Scientist: The target is a glutaredoxin from Brevibacillus: MANTVIIYTQTTCGPCQEEKMWLTSQQVAFEDRDIRKNDAYFQEAISLGASMTPVTLIKKEDGEDIIIHGFDKEALKEALSL

The starting binder is a nanobody, with both chains numbered sequentially: QVQLQESGGGLVQAGGSLRLSCAASGSIDDDDIMGWYRQAPGKEREFVAAIDSEGLSAYADSVKGRFTISRDNAKNTVYLQMNSLKPEDTAVYYCAVFNLLNPRRRYWGQGTQVTVSS

This is the structural model for those sequences.
């Protein structure tokens, strides 16, 4: 089943832009949730234990959700089987 | 460098209320978030609530509707009003200051014990 990829970001966040560019280059679809534009996204990110942006939530249909803090290319590759 | 001092913990019966306070000494930046985490014996530290300098707040699902976070920017103090307390809320509560754009700005208090008897 397809993974759902959600990235919690901020407009002024350099690593967030780097992660989005990298995910696009890998042809990985994702939903960008800007935490400064939506109270619900701020609440979601903090509830996931965010201490930085970006935070990437990967929802697996047949496994545990994976939460990645910061732009961690190696963790993303592993979680997305790239 | 920021130092955090919690107060207000204690023993309370289920259904009761407590109000935690945390005063920050040192410089608090406008983009800093103040909040509360908790750790029960044998469990990982978990998020409880956070609030930014403009009053935007977030809560863990387990505490929504029962806990209210507030912040006094002039005193650099964050508060957690805890109502309808349950035995499951028993934990050491830690004050935190952090900044999502600058992860090196991350500070913890020493913790205050909250014990909810059934």
């Amino acid at each position: 089943m397809a993974n759902t990829v959600i990235i919690y970001t901020q407009t002024t966040c350099g690593p967030c832009q780097e992660e989005k560019m990298w995910l696009t280059s890998q042809q990985v679809a994702f939903e960008d949730r800007d935490i400064r534009k939506n109270d619900a996204y701020f609440q979601e990110a903090i509830s996931l234990g965010a201490s930085m942006t970006p935070v990437t939530l990967i929802k697996k249909e047949d496994g545990e959700d994976i939460i990645i803090h910061g732009f961690d290319k190696e963790a993303l590759k592993e979680a997305l089987s790239l | 460098q920021v130092q955090l001092q919690e107060s207000g913990g204690g023993l309370v019966q289920a259904g009761g209320s407590l109000r935690l306070s945390c005063a920050a000494s040192g410089s608090i930046d406008d983009d800093d978030i103040m909040g509360w985490y908790r750790q029960a014996p044998g469990k990982e530290r978990e998020f409880v609530a956070a609030i930014d300098s403009e009053g935007l707040s977030a809560y863990a699902d387990s505490v929504k509707g029962r806990f209210t976070i507030s912040r006094d920017n002039a005193k650099n103090t964050v508060y957690l009003q805890m109502n309808s307390l349950k035995p499951e809320d028993t934990a050491v509560y830690y004050c935190a200051v952090f900044n999502l754009l600058n992860p090196r700005r991350r500070y913890w208090g020493q913790g205050t014990q909250v014990t909810v008897s059934s």

How does it sit?

Colleague: All structures and outcomes here are model predictions, with nothing measured. Binder Ile33 and Ala58 rest on the target's helical Phe42, while Phe47 and Phe98 meet target Ile46. In CDR2, Asp52 forms a salt bridge with target Arg36. In CDR3, Leu100 lies along the target loop from Ala50 to Thr53, hydrogen-bonding backbone to backbone with Thr53, and Leu101 touches target Gln10 and Cys13.

Scientist: Binder Leu56 rests against target Asp39. What is the predicted binding consequence of Leu56→Ile?

Colleague: Decline. No reliable pose emerges, so the cause is unclear.

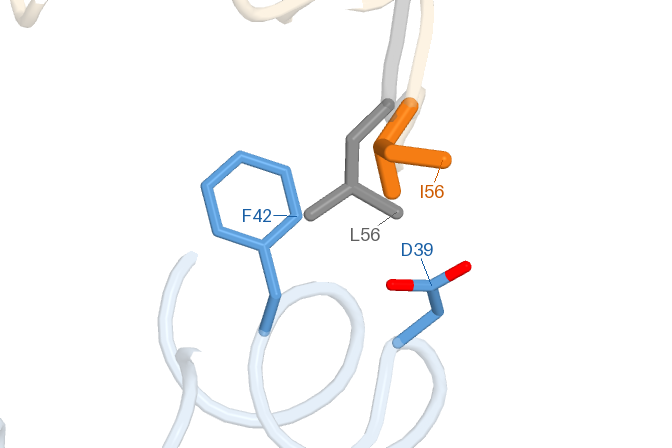
Leu56→Ile near target Asp39 and Phe42, with the old side chain gray, the new one orange and target residues blue. Here and below, any dashes link polar atoms that lie close in one sampled model; the description keeps to bonds found in a majority of the models.

Scientist: Rate Leu56→Arg + Asn99→Lys + Leu100→Tyr. Both leucines make contact, while Asn99 only grazes target Ser51.

Colleague: Harmful, the prediction says. The placement is uncertain, and no single mutation can be blamed.

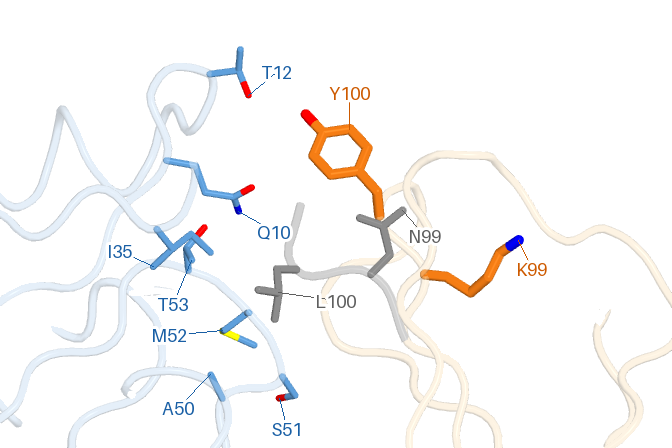
Leu100→Tyr and Asn99→Lys, laid onto the earlier pose, near target Gln10, Ile35 and Ala50 to Thr53.

Scientist: The binder's own Ala50, in CDR2, has no steady target contact. How does Ala50→Thr affect affinity?

Colleague: Predicted affinity decreases, with no dependable pose. A branched side chain may crowd its neighbors, but that is conjecture.

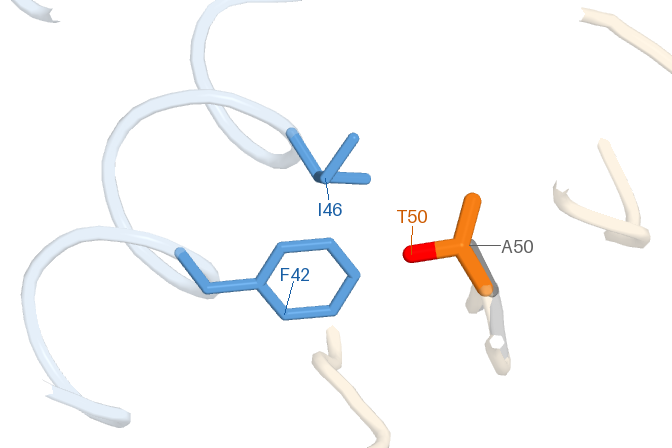
Binder Ala50→Thr, laid onto the earlier pose, near target Phe42 and Ile46.

Scientist: Your verdict on Leu100→Phe + Leu101→Ser, replacing the leucines on the target's Ala50 loop and Gln10: help, hindrance or neither?

Colleague: Neither, as modelled. The pose is uncertain, and the starting design remains the incumbent.

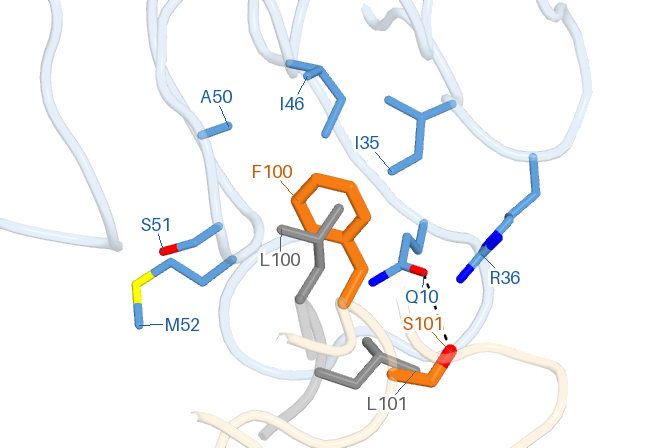
Leu100→Phe + Leu101→Ser near target Gln10, Ile35, Ile46 and Met52.

Scientist: How does Asp52→Phe + Leu100→Phe + Leu101→Ser fare? That also replaces the salt-bridge partner of target Arg36.

Colleague: Far better in the prediction, and it becomes the incumbent. Phe52 packs against target Ile35, Arg36 and Phe42. Phe100 keeps the loop contacts and reaches target Ile35 and Ile46, while Ser101 hydrogen-bonds to Gln10. In CDR1, Asp30 and Asp31 now engage Arg36. Only Phe52 separates this from the previous mutant, so it makes the difference in this background, probably by covering a hydrophobic patch.

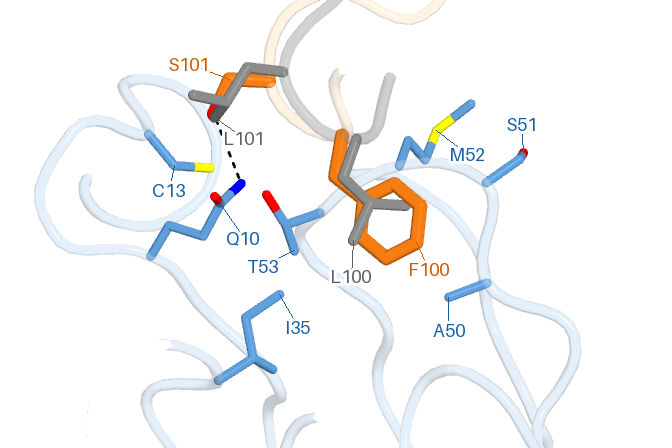
Leu100→Phe + Leu101→Ser near target Gln10, Cys13, Ile35 and Ala50 to Thr53.

Scientist: Binder Asp30 bonds through its backbone to target Arg36, and Phe100 and Ser101 sit as you describe. Sum up Asp30→Ser + Phe100→Leu + Ser101→Tyr.

Colleague: A steep predicted decline. Ser30 keeps the backbone bond, and Tyr101 makes new contacts with target Thr11, Thr12 and Cys13. But Leu100 misses Ile35 and Ile46, and binder Asp31 loses its bond to Thr12. Lost packing may contribute, though the mutations can't be separated.

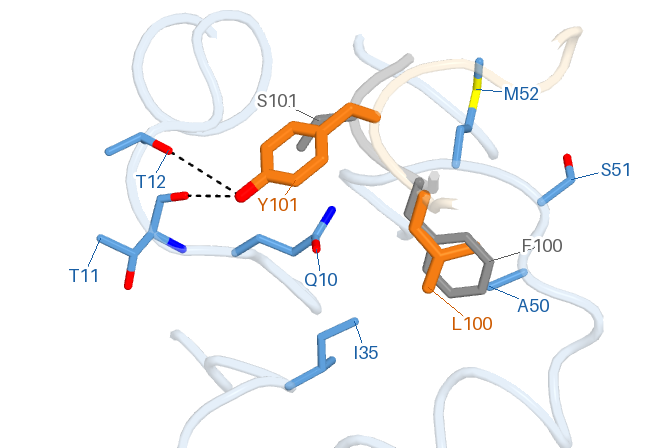
Phe100→Leu and Ser101→Tyr near target Gln10, Thr11, Thr12 and Ile35.

Scientist: Rate Asp31→Tyr + Ile51→Tyr + Phe52→Tyr. Asp31 bonds to target Thr12 and Arg36, Ile51 brushes Phe42, and Phe52 covers the hydrophobic patch.

Colleague: Very harmful, by prediction, with no trustworthy pose. Losing Asp31's charge or burying a hydroxyl at 52 could each matter.

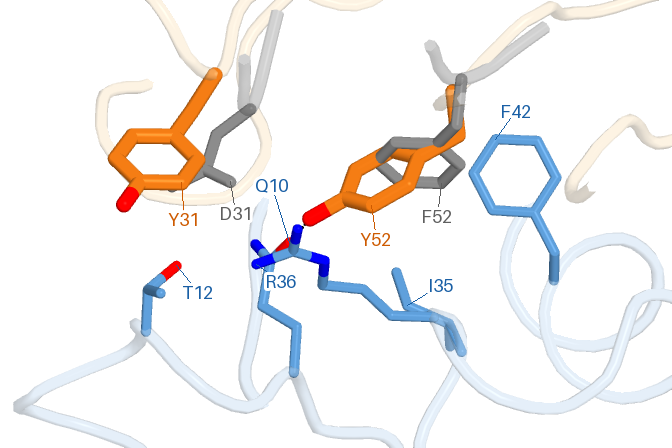
Phe52→Tyr and Asp31→Tyr near target Thr12, Ile35, Arg36 and Phe42.

Scientist: Binder Ala58 sits against target Phe42 and Gln43. What does Ala58→Met do to affinity?

Colleague: Computed affinity drops sharply. Met58 touches target Arg36, Asp39 and Phe42, but the pose shifts, and Asp30 and Asp31 lose their bonds to the target. There seems to be too little room for a long side chain.

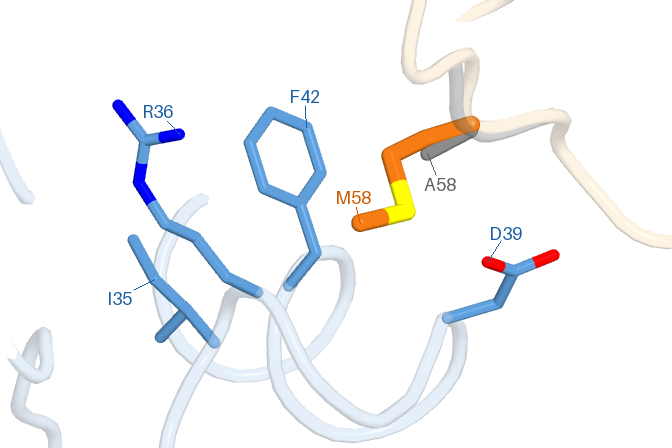
Ala58→Met near target Arg36, Asp39 and Phe42, with the old binder laid onto the new pose.

Scientist: Phe100 spans target Ile35, Ile46 and the Ala50 loop. Is Phe100→Gln a help or a hindrance?

Colleague: A major predicted hindrance, leaving no reliable pose. A polar amide is presumably a poor substitute for a ring against these largely nonpolar surfaces.

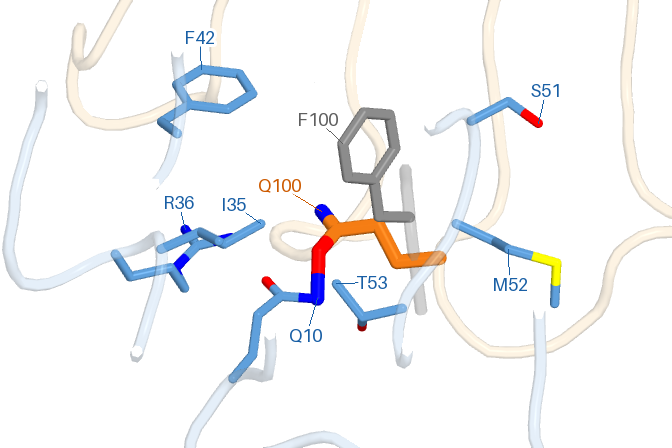
Phe100→Gln near target Ile35, Ser51, Met52 and Thr53.

Scientist: Ser101 hydrogen-bonds to target Gln10. How does Ser101→Asn compare with the incumbent?

Colleague: It is predicted to fare better, and takes over. Asn101 bonds to target Gln10, Thr12 and Thr53 and rests against Cys13. Its amide both donates and accepts hydrogen bonds and reaches farther than serine, which likely suits this polar corner.

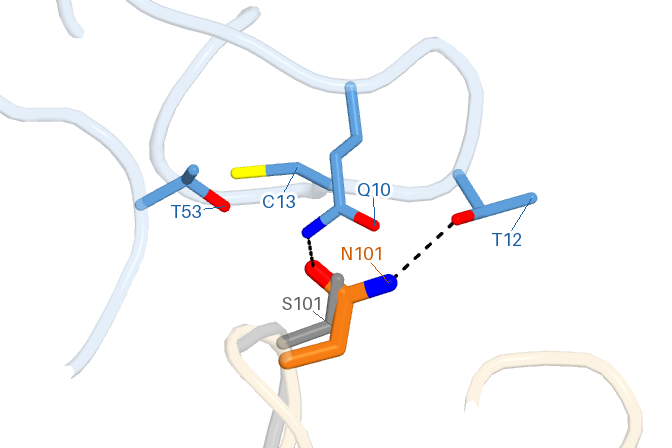
Ser101→Asn near target Gln10, Thr12, Cys13 and Thr53.

Scientist: Briefly, what follows from Asp31→Leu + Phe52→Thr + Asn99→Gly? Those residues touch target Thr12 and Arg36, the hydrophobic patch and, faintly, Ser51.

Colleague: A large predicted decline. Leu31 finds no steady partner, and Thr52 reaches only Phe42. Binder Asp32 picks up Arg36, but Asp30 loses it. Thinner coverage around Ile35 and Arg36 is one plausible cause.

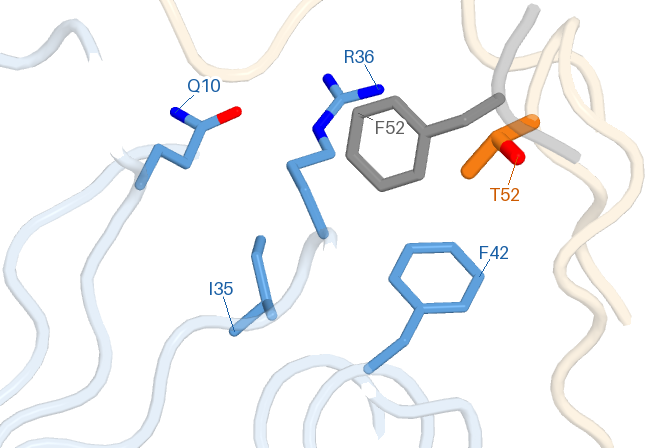
Phe52→Thr near target Ile35, Arg36 and Phe42.

Scientist: Rate Phe52→Asn + Asn101→His, changing the ring on the patch and the amide that bonds to target Gln10, Thr12 and Thr53.

Colleague: Strongly harmful, as modelled. Asn52 keeps only Phe42, and His101 bonds to Gln10 and Thr12 but not Thr53. Both sites lose contacts, so either could be responsible.

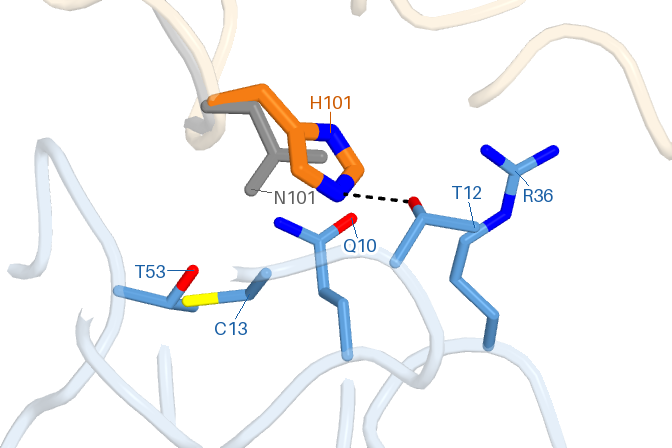
Asn101→His near target Gln10, Thr12, Cys13 and Thr53.

Scientist: Phe100 still lies on target Ile35 and the Ala50 loop. Evaluate affinity with Phe100→Asn.

Colleague: Expected affinity falls steeply, and the pose is uncertain. Together with glutamine, this suggests the position needs hydrophobic bulk.

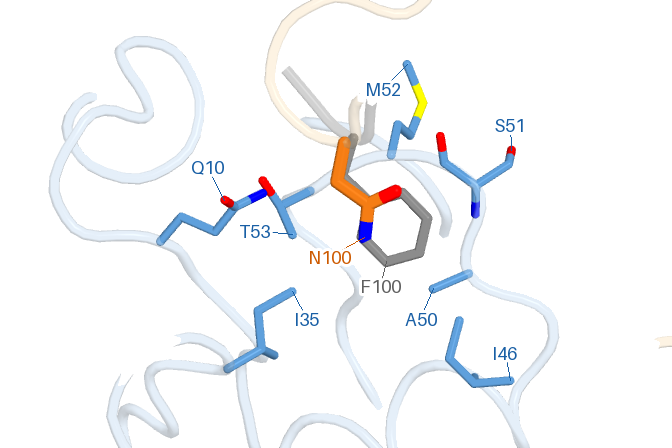
Phe100→Asn near target Ile35, Ile46 and Ala50 to Thr53.

Scientist: Your verdict on Asp30→Trp + Ile33→Val + Leu56→Asn? Asp30 now forms a salt bridge with target Arg36, Ile33 touches Phe42, and Leu56 meets Arg36, Asn38, Asp39 and Phe42.

Colleague: A predicted hindrance. Trp30 lies against Thr12 and Arg36, and Asn56 hydrogen-bonds to Asp39. However, Val33 hardly reaches Phe42, and neither position 30 nor 31 retains a salt bridge to Arg36. Those losses may outweigh the gains.

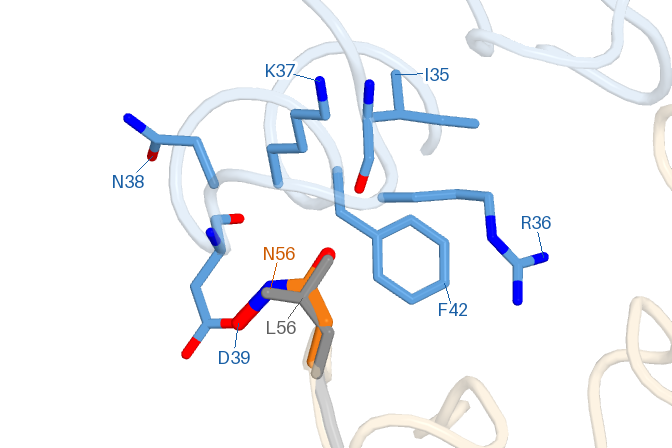
Leu56→Asn near target Arg36, Asn38, Asp39 and Phe42.

Scientist: Binder Ser57 and Tyr59 make backbone hydrogen bonds to target Asp39 and Gln43, respectively. How does Ser57→Ala + Tyr59→Phe fare?

Colleague: About equally in the prediction, so the incumbent stays. Both bonds survive, as they need neither side-chain hydroxyl.

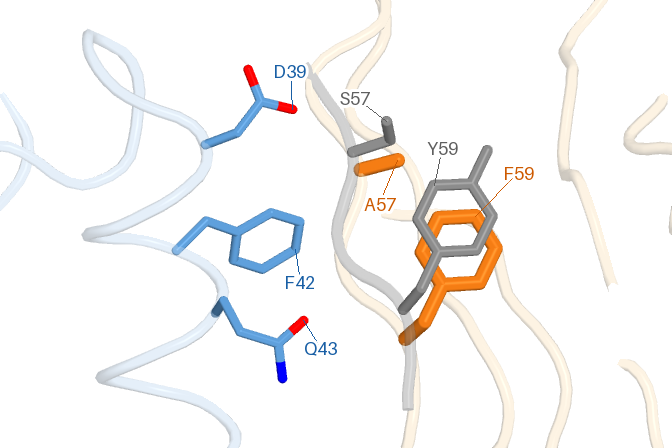
Ser57→Ala + Tyr59→Phe near target Asp39, Phe42 and Gln43.

Scientist: A verdict on Leu56→Ile + Ser57→Thr, where the leucine packs from target Arg36 to Phe42 and the serine's backbone holds Asp39?

Colleague: Improvement, as predicted, giving a new incumbent. Both positions keep their partners, while binder Ser53 and Glu54 gain contacts with Arg36. Two β-branched residues may steady CDR2. Yet Ile56 alone hurt the starting design, so the gain may depend on Thr57 or the altered background.

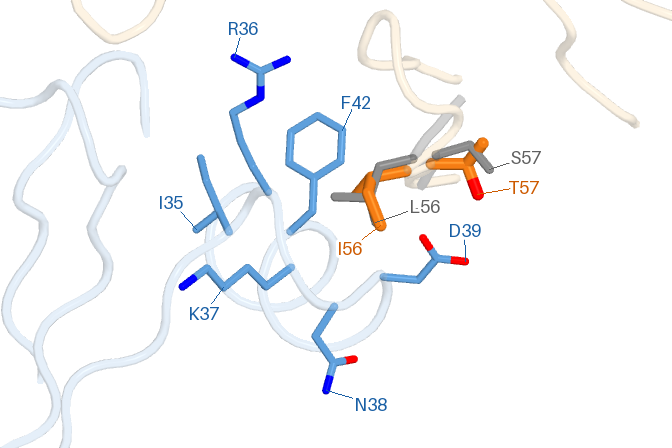
Leu56→Ile + Ser57→Thr near target Arg36, Asn38, Asp39 and Phe42.

Scientist: Rate Ala58→Met in this background, where the alanine still meets target Phe42 and Gln43.

Colleague: Very harmful, the model predicts. Met58 reaches target Arg36, Asn38, Asp39 and Phe42, and binder Lys64 pairs with Asp39. But Asp30 lets go of Arg36, and Ile33 leaves Phe42. Again, extra bulk seems to displace CDR1.

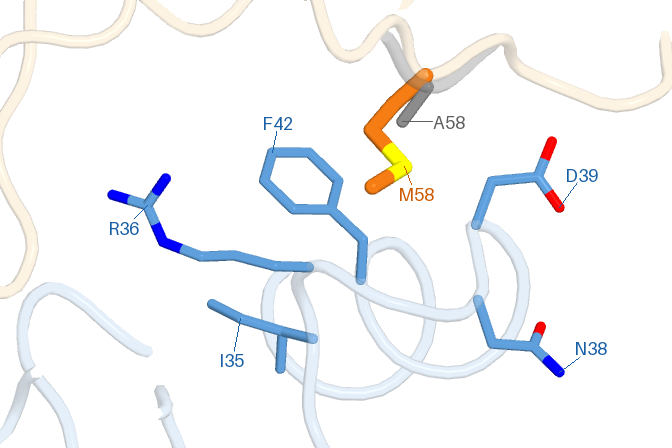
Ala58→Met near target Arg36, Asn38, Asp39 and Phe42, with the old binder laid onto the new pose.

Scientist: Which design is best overall?

Colleague: The one carrying Asp52→Phe + Leu56→Ile + Ser57→Thr + Leu100→Phe + Leu101→Asn. It is predicted to bind far better than the start, with a confident interface: QVQLQESGGGLVQAGGSLRLSCAASGSIDDDDIMGWYRQAPGKEREFVAAIFSEGITAYADSVKGRFTISRDNAKNTVYLQMNSLKPEDTAVYYCAVFNFNNPRRRYWGQGTQVTVSS

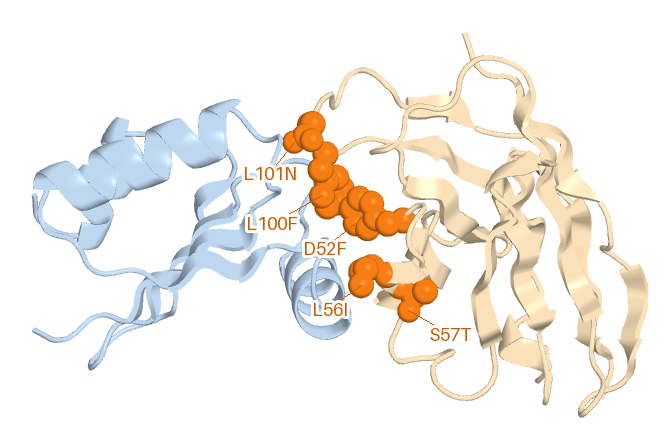
The final complex, with the target pale blue, the binder pale orange and side chains that differ from the start as orange spheres.

Scientist: What does this target want from a binder?

Colleague: The predictions favor phenylalanines at binder positions 52 and 100, one covering target Ile35, Arg36 and Phe42, the other Ile35 and the Ala50 loop. At 101 they favor asparagine, bonding to target Gln10, Thr12 and Thr53. Target Arg36 is best surrounded by acidic and polar partners such as Asp30, Ser53 and Glu54. Along the target helix, they favor Ile33 on Phe42, Ile56 paired with Thr57, a small Ala58, and backbone bonds from 57 and 59. They argue against polar amides at 100, a long side chain at 58, and combinations that give up Phe52 or pull CDR1 off Arg36, even when new contacts appear elsewhere.